The surface the binder came to cover on ADP-ribose pyrophosphatase YjhB, a NUDIX-family protein from Hyphomicrobiales, ran from the N-terminal helix across several strands and loops to a helical stretch further along the chain. All structures and outcomes here came from structure prediction, not measurement, and real binding may differ.

Target sequence: MPRLWKAMMQTAMQMFDPGPAKGPRDQIAALPVRLREDGELEVLLVTSRETRRWIIPKGWPMNGLDDHDAAGVEAREEAGVKGKLLAAPVGRYAYWQRGRLETRFLQVDVFLLRVEKVLKTWKEKDQRERRWFRIVDAADHVQEADLGQVFLRLPGHEPARQFLGLDGKRGKKAARQRPPVDPVPREG

The starting design, an 89-residue minibinder that could not be placed reliably on the target, was: MKLFEYYHIRTARALRRAEAAKELEEFKKNYEEARKYAELYFEELLKLRKEGKLTDFEYFDFFGNSALNFLGFKPPSKRFKENLEEIEQ

Here is the predicted structure of the unmutated complex.
Amino acid sequence: MPRLWKAMMQTAMQMFDPGPAKGPRDQIAALPVRLREDGELEVLLVTSRETRRWIIPKGWPMNGLDDHDAAGVEAREEAGVKGKLLAAPVGRYAYWQRGRLETRFLQVDVFLLRVEKVLKTWKEKDQRERRWFRIVDAADHVQEADLGQVFLRLPGHEPARQFLGLDGKRGKKAARQRPPVDPVPREG
Amino acid sequence: MKLFEYYHIRTARALRRAEAAKELEEFKKNYEEARKYAELYFEELLKLRKEGKLTDFEYFDFFGNSALNFLGFKPPSKRFKENLEEIEQ
């Protein structure tokens, strides 16, 4: 068992050489959140277009826009949401982006979006699913551990608490320890 | 939810519990669960690729980003590494 686990992970390591962490960001992303009536935060995830995995809206920086404003554009176009952006990032994560000829290791700055409007129609509606998740559930559904950590640390992140108006309320507790995950049929 | 998505969630949770573990027995339990579900996850991805139900692009995208998550290309905490060394003795 330990040898099989190590061999599988060593093969993955050889296929993907992440290199050291890069200094400046490559991309920007929006983390859309809402505060529920029960005091719990939810984050909005979307599926990626090619592989349909759960991500947050993201893209390249935009000439003439500050990064947080560019993140707001990505949120509107990819997830159909609008609201206020915190100007300073609340976190950073990295992921492997598979390109046409090679795979790239990209650093992404994450900007908090306090959602004020959820659009019924938007640019990429037919290309992506969107769904609200409680913080812990969102962390379970994304593939990148450091993105999940951005979600998990958000309720304790003081600038985010102030921006979301949480200081006058009890601190958000994590949702139940695990989301309801249905057993999968063996031959489904 | 597809089977490999379920296995990924179980692996991710188990690794987070192992990272947070304050006692060695708790670490061992969660690390062993993480290994179990990670093996099932990668086996299911390989099966689906062989059956033509995942493209090569999908397979490598899931494999690479999940491997980054499970291997901790962000290195595991010092406590995690120490606990791992103890259970492997």

When arginine 10 to tyrosine and arginine 16 to valine were introduced into the starting design, the predicted complex was weaker. Both removed positive charge from the binder's first helix. Neither design had a dependable placement, so no contacts explained the loss, and the starting design remained the current lead.

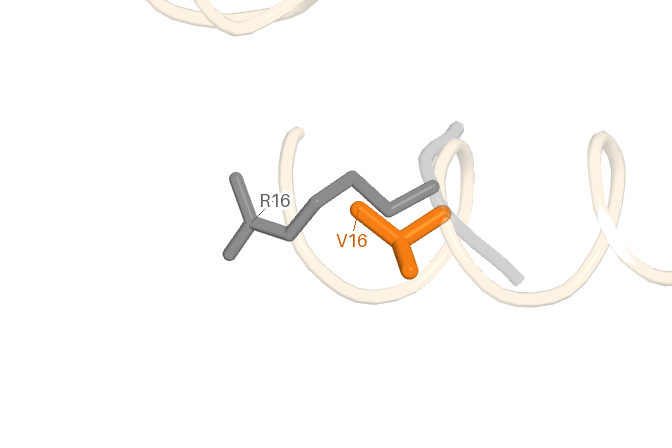
Arginine 16 to valine, with the old binder overlaid on the new pose and no target residue near enough to draw; close-ups show old side chains in gray, new ones in orange and target residues in blue. Dashes in these pictures mark polar contacts in a single prediction; the text counts only contacts that most of the models share.

The variant with arginine 10 to threonine, phenylalanine 62 to proline and alanine 67 to glycine was predicted to bind worse and was dropped. Its placement was also uncertain. Proline and glycine tend to destabilize helices, so the binder's third helix may have suffered.

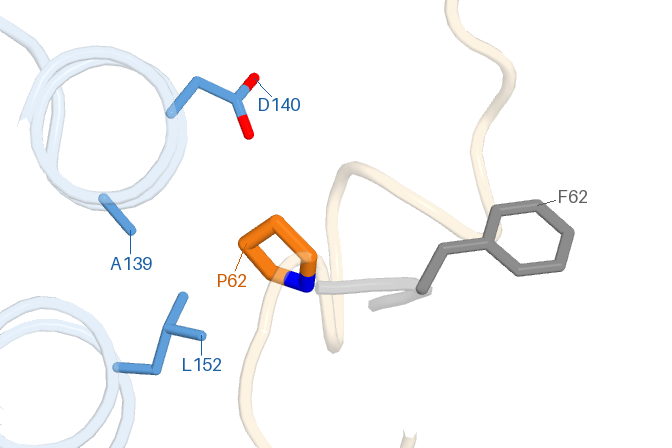
Phenylalanine 62 to proline, with the old binder overlaid on the new pose, near target Ala139, Asp140 and Leu152.

Phenylalanine 57 to glutamate with glycine 72 to leucine gave a large predicted gain in affinity and became the current lead. The binder now had a credible pose. Its Leu72 rested against target Met9, while its Glu57 lay against target Glu50, an unfavorable pairing of negative charges. Leucine's hydrophobic bulk and greater helix propensity offered the likelier explanation, though neither substitution was tested alone.

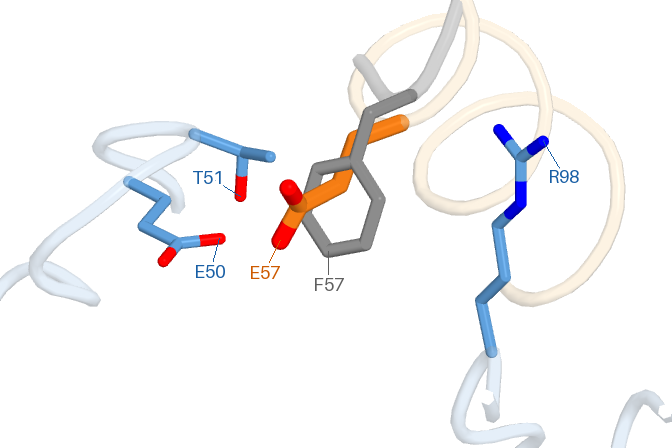
Phenylalanine 57 to glutamate, with target Glu50, Thr51 and Arg98.

For glycine 64 to isoleucine, phenylalanine 80 to alanine and asparagine 83 to alanine, the predicted outcome was a large gain of affinity, and all were carried forward. Binder Gly64 had only grazed target Phe16 and Trp96, whereas isoleucine nestled against target Ala12 and Trp96, plausibly filling a hydrophobic gap. Positions 80 and 83, in the fourth helix, had no persistent contact before or after, but could have acted through the fold.

The pose also shifted. Binder Phe42 met target Trp5, binder Glu58 formed a salt bridge with target Arg52, and binder Asn69 hydrogen-bonded to the backbone of target Gln143. Binder Glu39, Phe62 and Phe63 left target Leu4, Thr51 and Phe16, respectively.

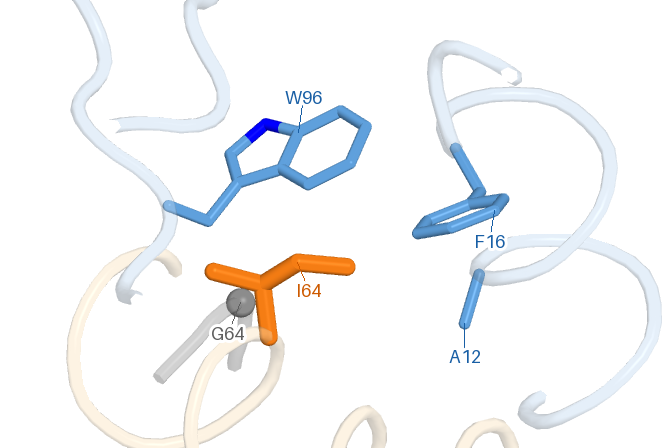
Glycine 64 to isoleucine, with target Ala12, Phe16 and Trp96.

Under leucine 71 to alanine, predicted binding was worse, and the lead was unchanged. From the binder's third helix, leucine had spanned target Met9, Ala12 and Met13, while alanine reached only Met13. Binder Phe70 picked up Met9, but that apparently did not replace the lost hydrophobic coverage.

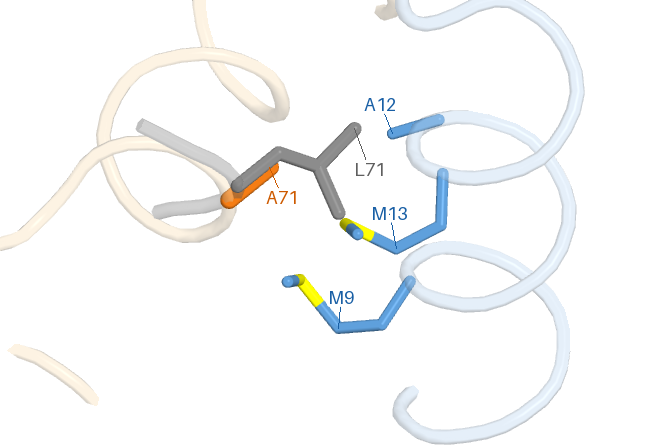
Leucine 71 to alanine, with target Met9, Ala12 and Met13.

Introduced into the current lead, arginine 35 to glutamine and isoleucine 64 to valine produced a predicted loss in binding and were set aside. In the second helix, glutamine kept arginine's contact with target Trp5 and added a hydrogen bond to target Arg3. Valine retained target Trp96 but exchanged Ala12 for Phe16. Binder Phe60 also left target Met15, and binder Glu88 lost its hydrogen bond to target Trp5. The smaller valine may have filled its space less well, although its effect was not isolated.

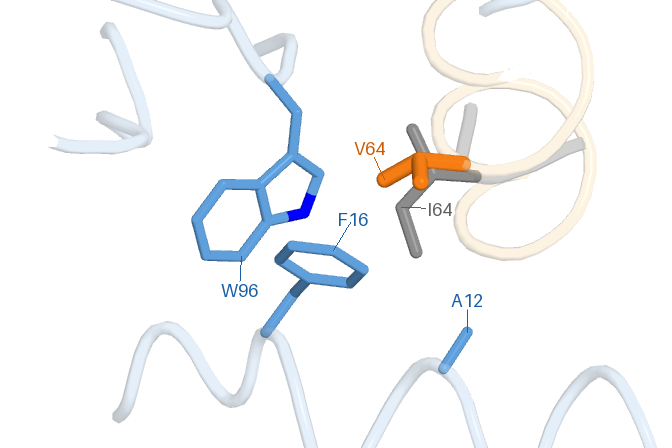
Isoleucine 64 to valine, with target Ala12, Phe16 and Trp96.

When arginine 35 to histidine, glutamate 39 to leucine and asparagine 65 to methionine were introduced, the modelled complex was much weaker, and the lead stood. No reliable pose survived. Binder Arg35 and Glu39 had both leaned on target Trp5, with Glu39 also reaching Met1. Binder Asn65 had lain against target Trp96 and hydrogen-bonded to its backbone, a bond methionine could not be expected to reproduce. Any of the substitutions could have contributed.

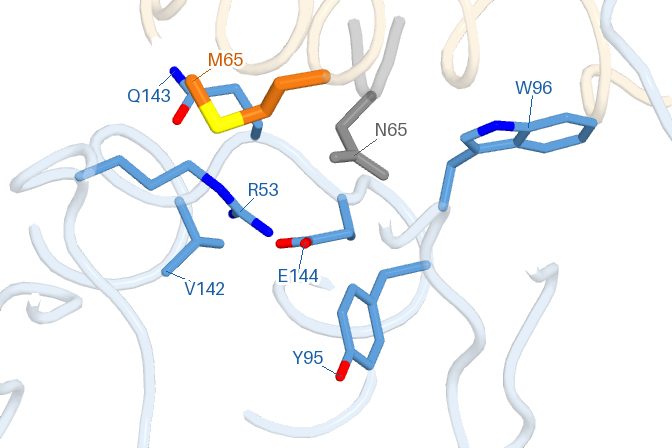
Asparagine 65 to methionine, overlaid on the earlier pose, with target residues including Arg53, Trp96 and Gln143.

The asparagine 69 to glutamate variant was predicted to bind far worse and was discarded. Binder Asn69 had hydrogen-bonded to the backbone of target Gln143 and Ala145, and without it the placement became uncertain. Glutamate is longer, lacks the amide's hydrogen-bond donor and would bring negative charge near target Glu144, so it probably could not satisfy this stretch of backbone.

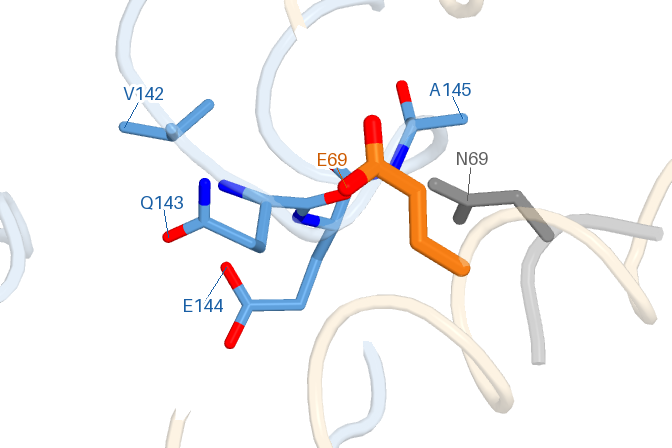
Asparagine 69 to glutamate, overlaid on the earlier pose, with target Val142, Gln143, Glu144 and Ala145.

Leucine 46 to valine, glutamate 57 to proline and phenylalanine 63 to aspartate together gave a large predicted loss of affinity and were not kept. The pose was no longer trustworthy. Binder Leu46 had covered target Leu4 and Met8, and binder Phe63 had covered target Met8 and Ala12. Shortening one and charging the other likely spoiled the fit to this hydrophobic helix, outweighing any relief from removing binder Glu57's charge beside target Glu50.

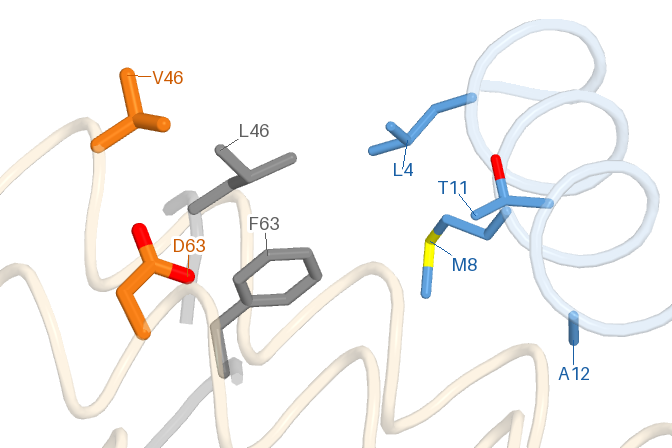
Phenylalanine 63 to aspartate and leucine 46 to valine, with target Leu4, Met8, Thr11 and Ala12.

For glutamate 39 to lysine, glutamate 43 to isoleucine and asparagine 65 to aspartate, the prediction was a steep loss of affinity, leaving the lead in place. The variant had no dependable pose. Binder Glu39 had touched target Met1 and Trp5, and binder Glu43 target Leu4. Aspartate preserves asparagine's shape but cannot donate a side-chain hydrogen bond, which may have mattered at the backbone of target Trp96, though the second-helix substitutions could also have been responsible.

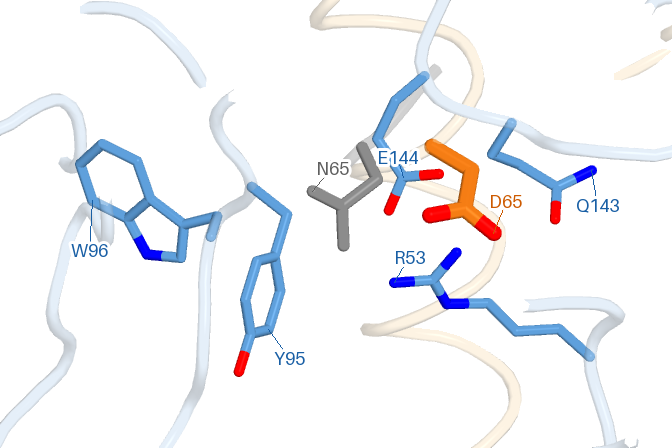
Asparagine 65 to aspartate, overlaid on the earlier pose, with target residues including Arg53, Trp96 and Glu144.

Under phenylalanine 63 to tyrosine, predicted binding was much worse, and phenylalanine was retained. Tyrosine stayed against target Met8 and hydrogen-bonded to its backbone but lost target Ala12, while binder Asn65 gained contact with target Arg53. These modest changes did not fully explain so large a loss. Together with the aspartate variant, the result suggested a site that tolerated polar groups poorly, even when they found a partner.

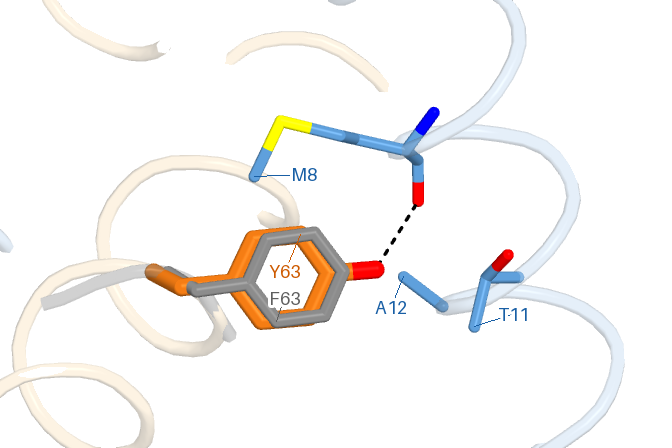
Phenylalanine 63 to tyrosine, with target Met8, Thr11 and Ala12.

Introduced into the current lead, phenylalanine 60 to glutamate produced a predicted gain in binding and was carried forward. The ring, in the binder's third helix, had lain against target Met15, Trp96 and Arg98. Glutamate kept Met15 and formed a salt bridge with Arg98, which probably suited that charged edge of the hydrophobic patch better. Binder Phe63 also reached target Met15, while binder Leu68 left target Trp96.

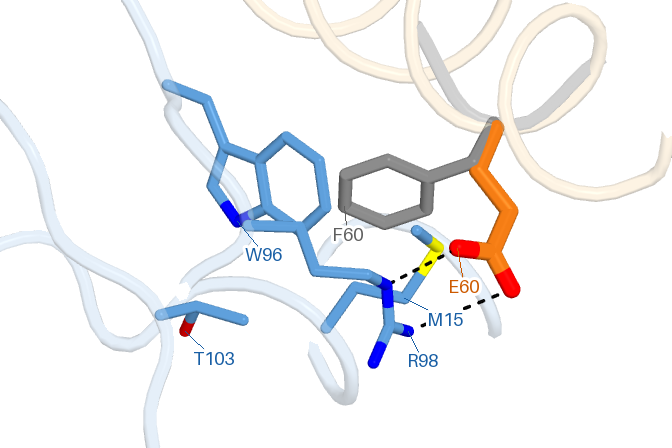
Phenylalanine 60 to glutamate, with target Met15, Trp96, Arg98 and Thr103.

When histidine 8 to glutamine and asparagine 69 to phenylalanine were introduced, the predicted complex was far weaker, and both were dropped. The binder could no longer be placed with confidence. Its His8 had hydrogen-bonded to the backbone of target Asp140 and Val142 and touched Gln143. Phenylalanine could not make Asn69's bonds to the neighboring target backbone, consistent with the glutamate result, so the cost of replacing His8 remained unknown.

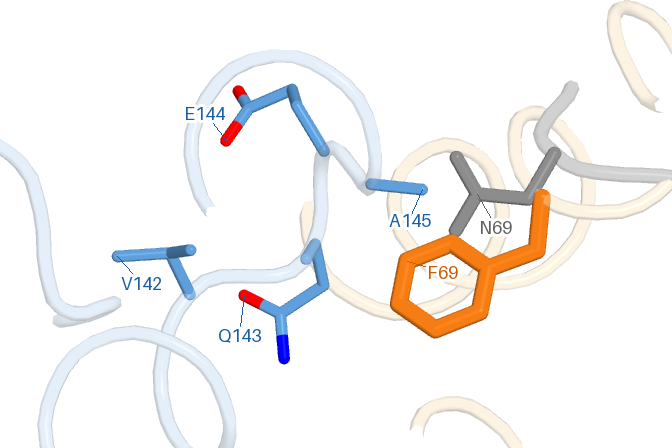
Asparagine 69 to phenylalanine, overlaid on the earlier pose, with target Val142, Gln143, Glu144 and Ala145.

The variant with glutamate 58 to lysine and leucine 68 to arginine was predicted to bind better and became the current lead. Arginine kept leucine's contacts with target Phe16 and Phe105, reached Glu144, hydrogen-bonded to the backbone of Ala94 and formed a salt bridge with Asp146. Its long aliphatic stem and charged tip seemed well matched to aromatic residues bordered by acidic ones. Lysine stayed against target Thr51 but traded glutamate's salt bridge with Arg52 for a hydrogen bond to the backbone of Glu50.

Elsewhere, binder His8 gained a hydrogen bond to target Gln143, and binder Ala12 and Glu57 met target Asp140 and Arg98. Binder Glu43 and Leu71 left target Leu4 and Met9, and binder Asp61 lost its hydrogen bond to target Thr51. Neither substitution could be credited alone.

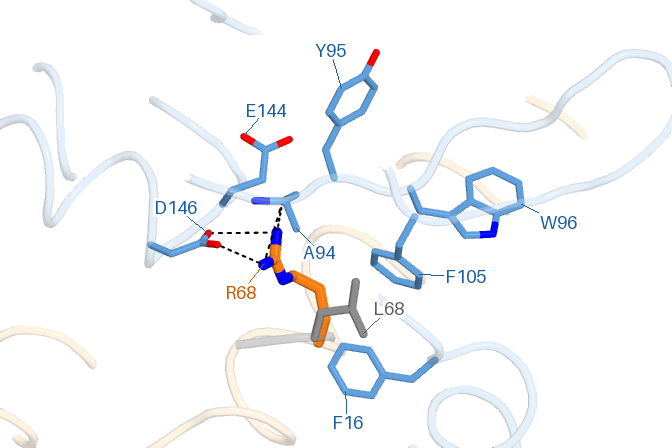
Leucine 68 to arginine, with target residues including Phe16, Ala94, Phe105, Glu144 and Asp146.

Arginine 16 to leucine gave a large predicted loss of affinity, with no reliable pose, and was not adopted. Binder Arg16 had formed a salt bridge with target Asp140 and rested on target Leu152. Leucine could offer hydrophobic contact but no charge, which pointed to the salt bridge as an anchor for the first helix.

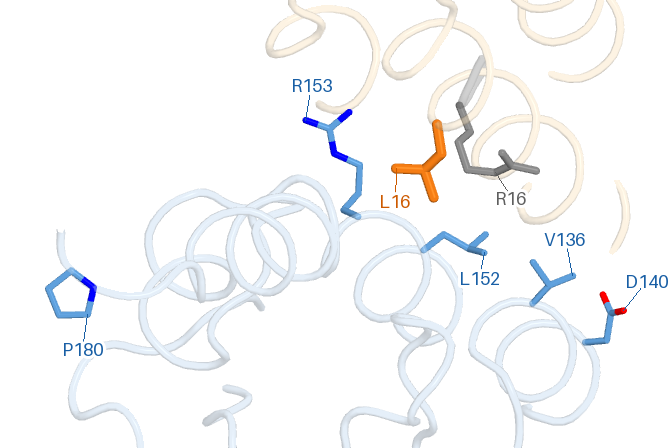
Arginine 16 to leucine, with target residues including Val136, Asp140 and Leu152.

For arginine 10 to lysine and arginine 13 to tryptophan, the predicted outcome was a large loss of affinity, so the lead held. The placement again became uncertain. Binder Arg10 had no lasting target contact, whereas binder Arg13 had formed a salt bridge with target Asp140. Replacing that charge with a bulky ring was the likelier cause.

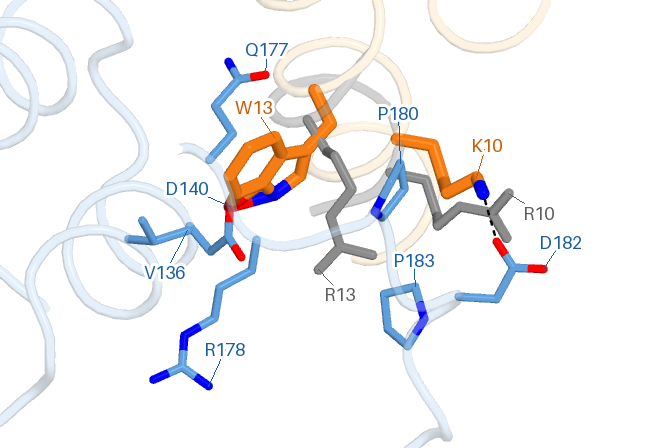
Arginine 13 to tryptophan and arginine 10 to lysine, with target residues including Val136, Asp140 and Pro180.

Under asparagine 65 to threonine and leucine 72 to tyrosine, predicted binding was far worse, and neither was kept. No convincing pose remained. Binder Asn65 had bonded to the backbone of target Trp96 and touched Gln143, while binder Leu72 by then rested on target Phe16. Threonine may have been too short to keep the bond, or tyrosine too bulky for its site.

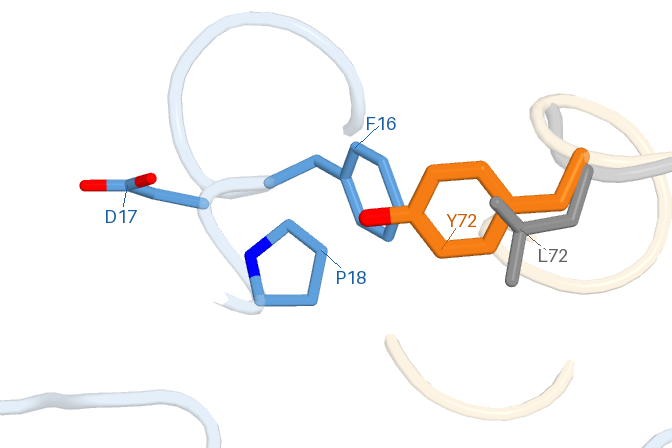
Leucine 72 to tyrosine, overlaid on the earlier pose, with target Phe16, Asp17 and Pro18.

The best design overall was the lead that had acquired Lys58 and Arg68, on top of Glu57, Glu60, Ile64, Leu72, Ala80 and Ala83. It had a confidently modelled interface and was predicted to bind far better than the start.

Its sequence: MKLFEYYHIRTARALRRAEAAKELEEFKKNYEEARKYAELYFEELLKLRKEGKLTDEKYEDFFINSARNFLLFKPPSKRAKEALEEIEQ

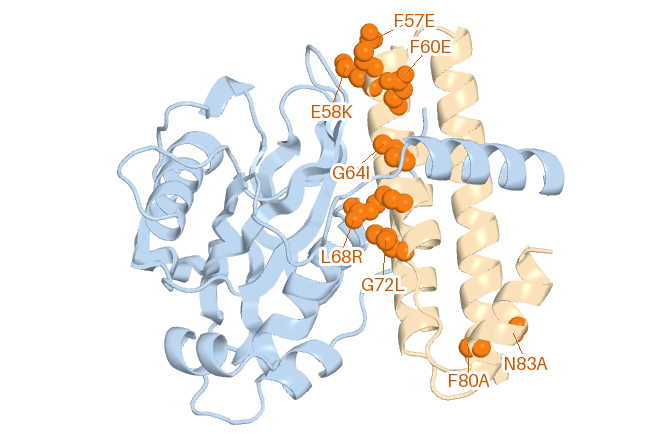
The final complex, with the target in pale blue, the binder in pale orange and side chains that differ from the start as orange spheres.

The predictions favored a hydrophobic face against the target's N-terminal helix, from Trp5 to Phe16, and the adjoining Trp96 and Phe105. Binder Phe63, Ile64, Leu71 and Leu72 supplied it, supported by Phe42 and Leu46. Shrinking binder Leu71 or adding a hydroxyl to Phe63 was disfavored, and valine at 64 appeared only in a variant predicted to be weaker.

Beside that face, they favored short, neutral amides bonded to target backbone: binder Asn69 at Gln143 and Ala145, and binder Asn65 at Trp96, with binder His8 bonding nearby at Asp140 and Val142. Every variant that replaced either asparagine lost its pose, though only position 69 was tested alone.

Around the rim, they favored complementary charges: binder Arg13 and Arg16 at target Asp140, binder Glu60 at target Arg98, and binder Arg68 at target Asp146. Single substitutions supported Arg16 and Glu60 directly. The changes to avoid, on these predictions, were polar groups in the hydrophobic center, acids or rings in place of the backbone-binding asparagines, and hydrophobic replacements for the arginines facing target Asp140.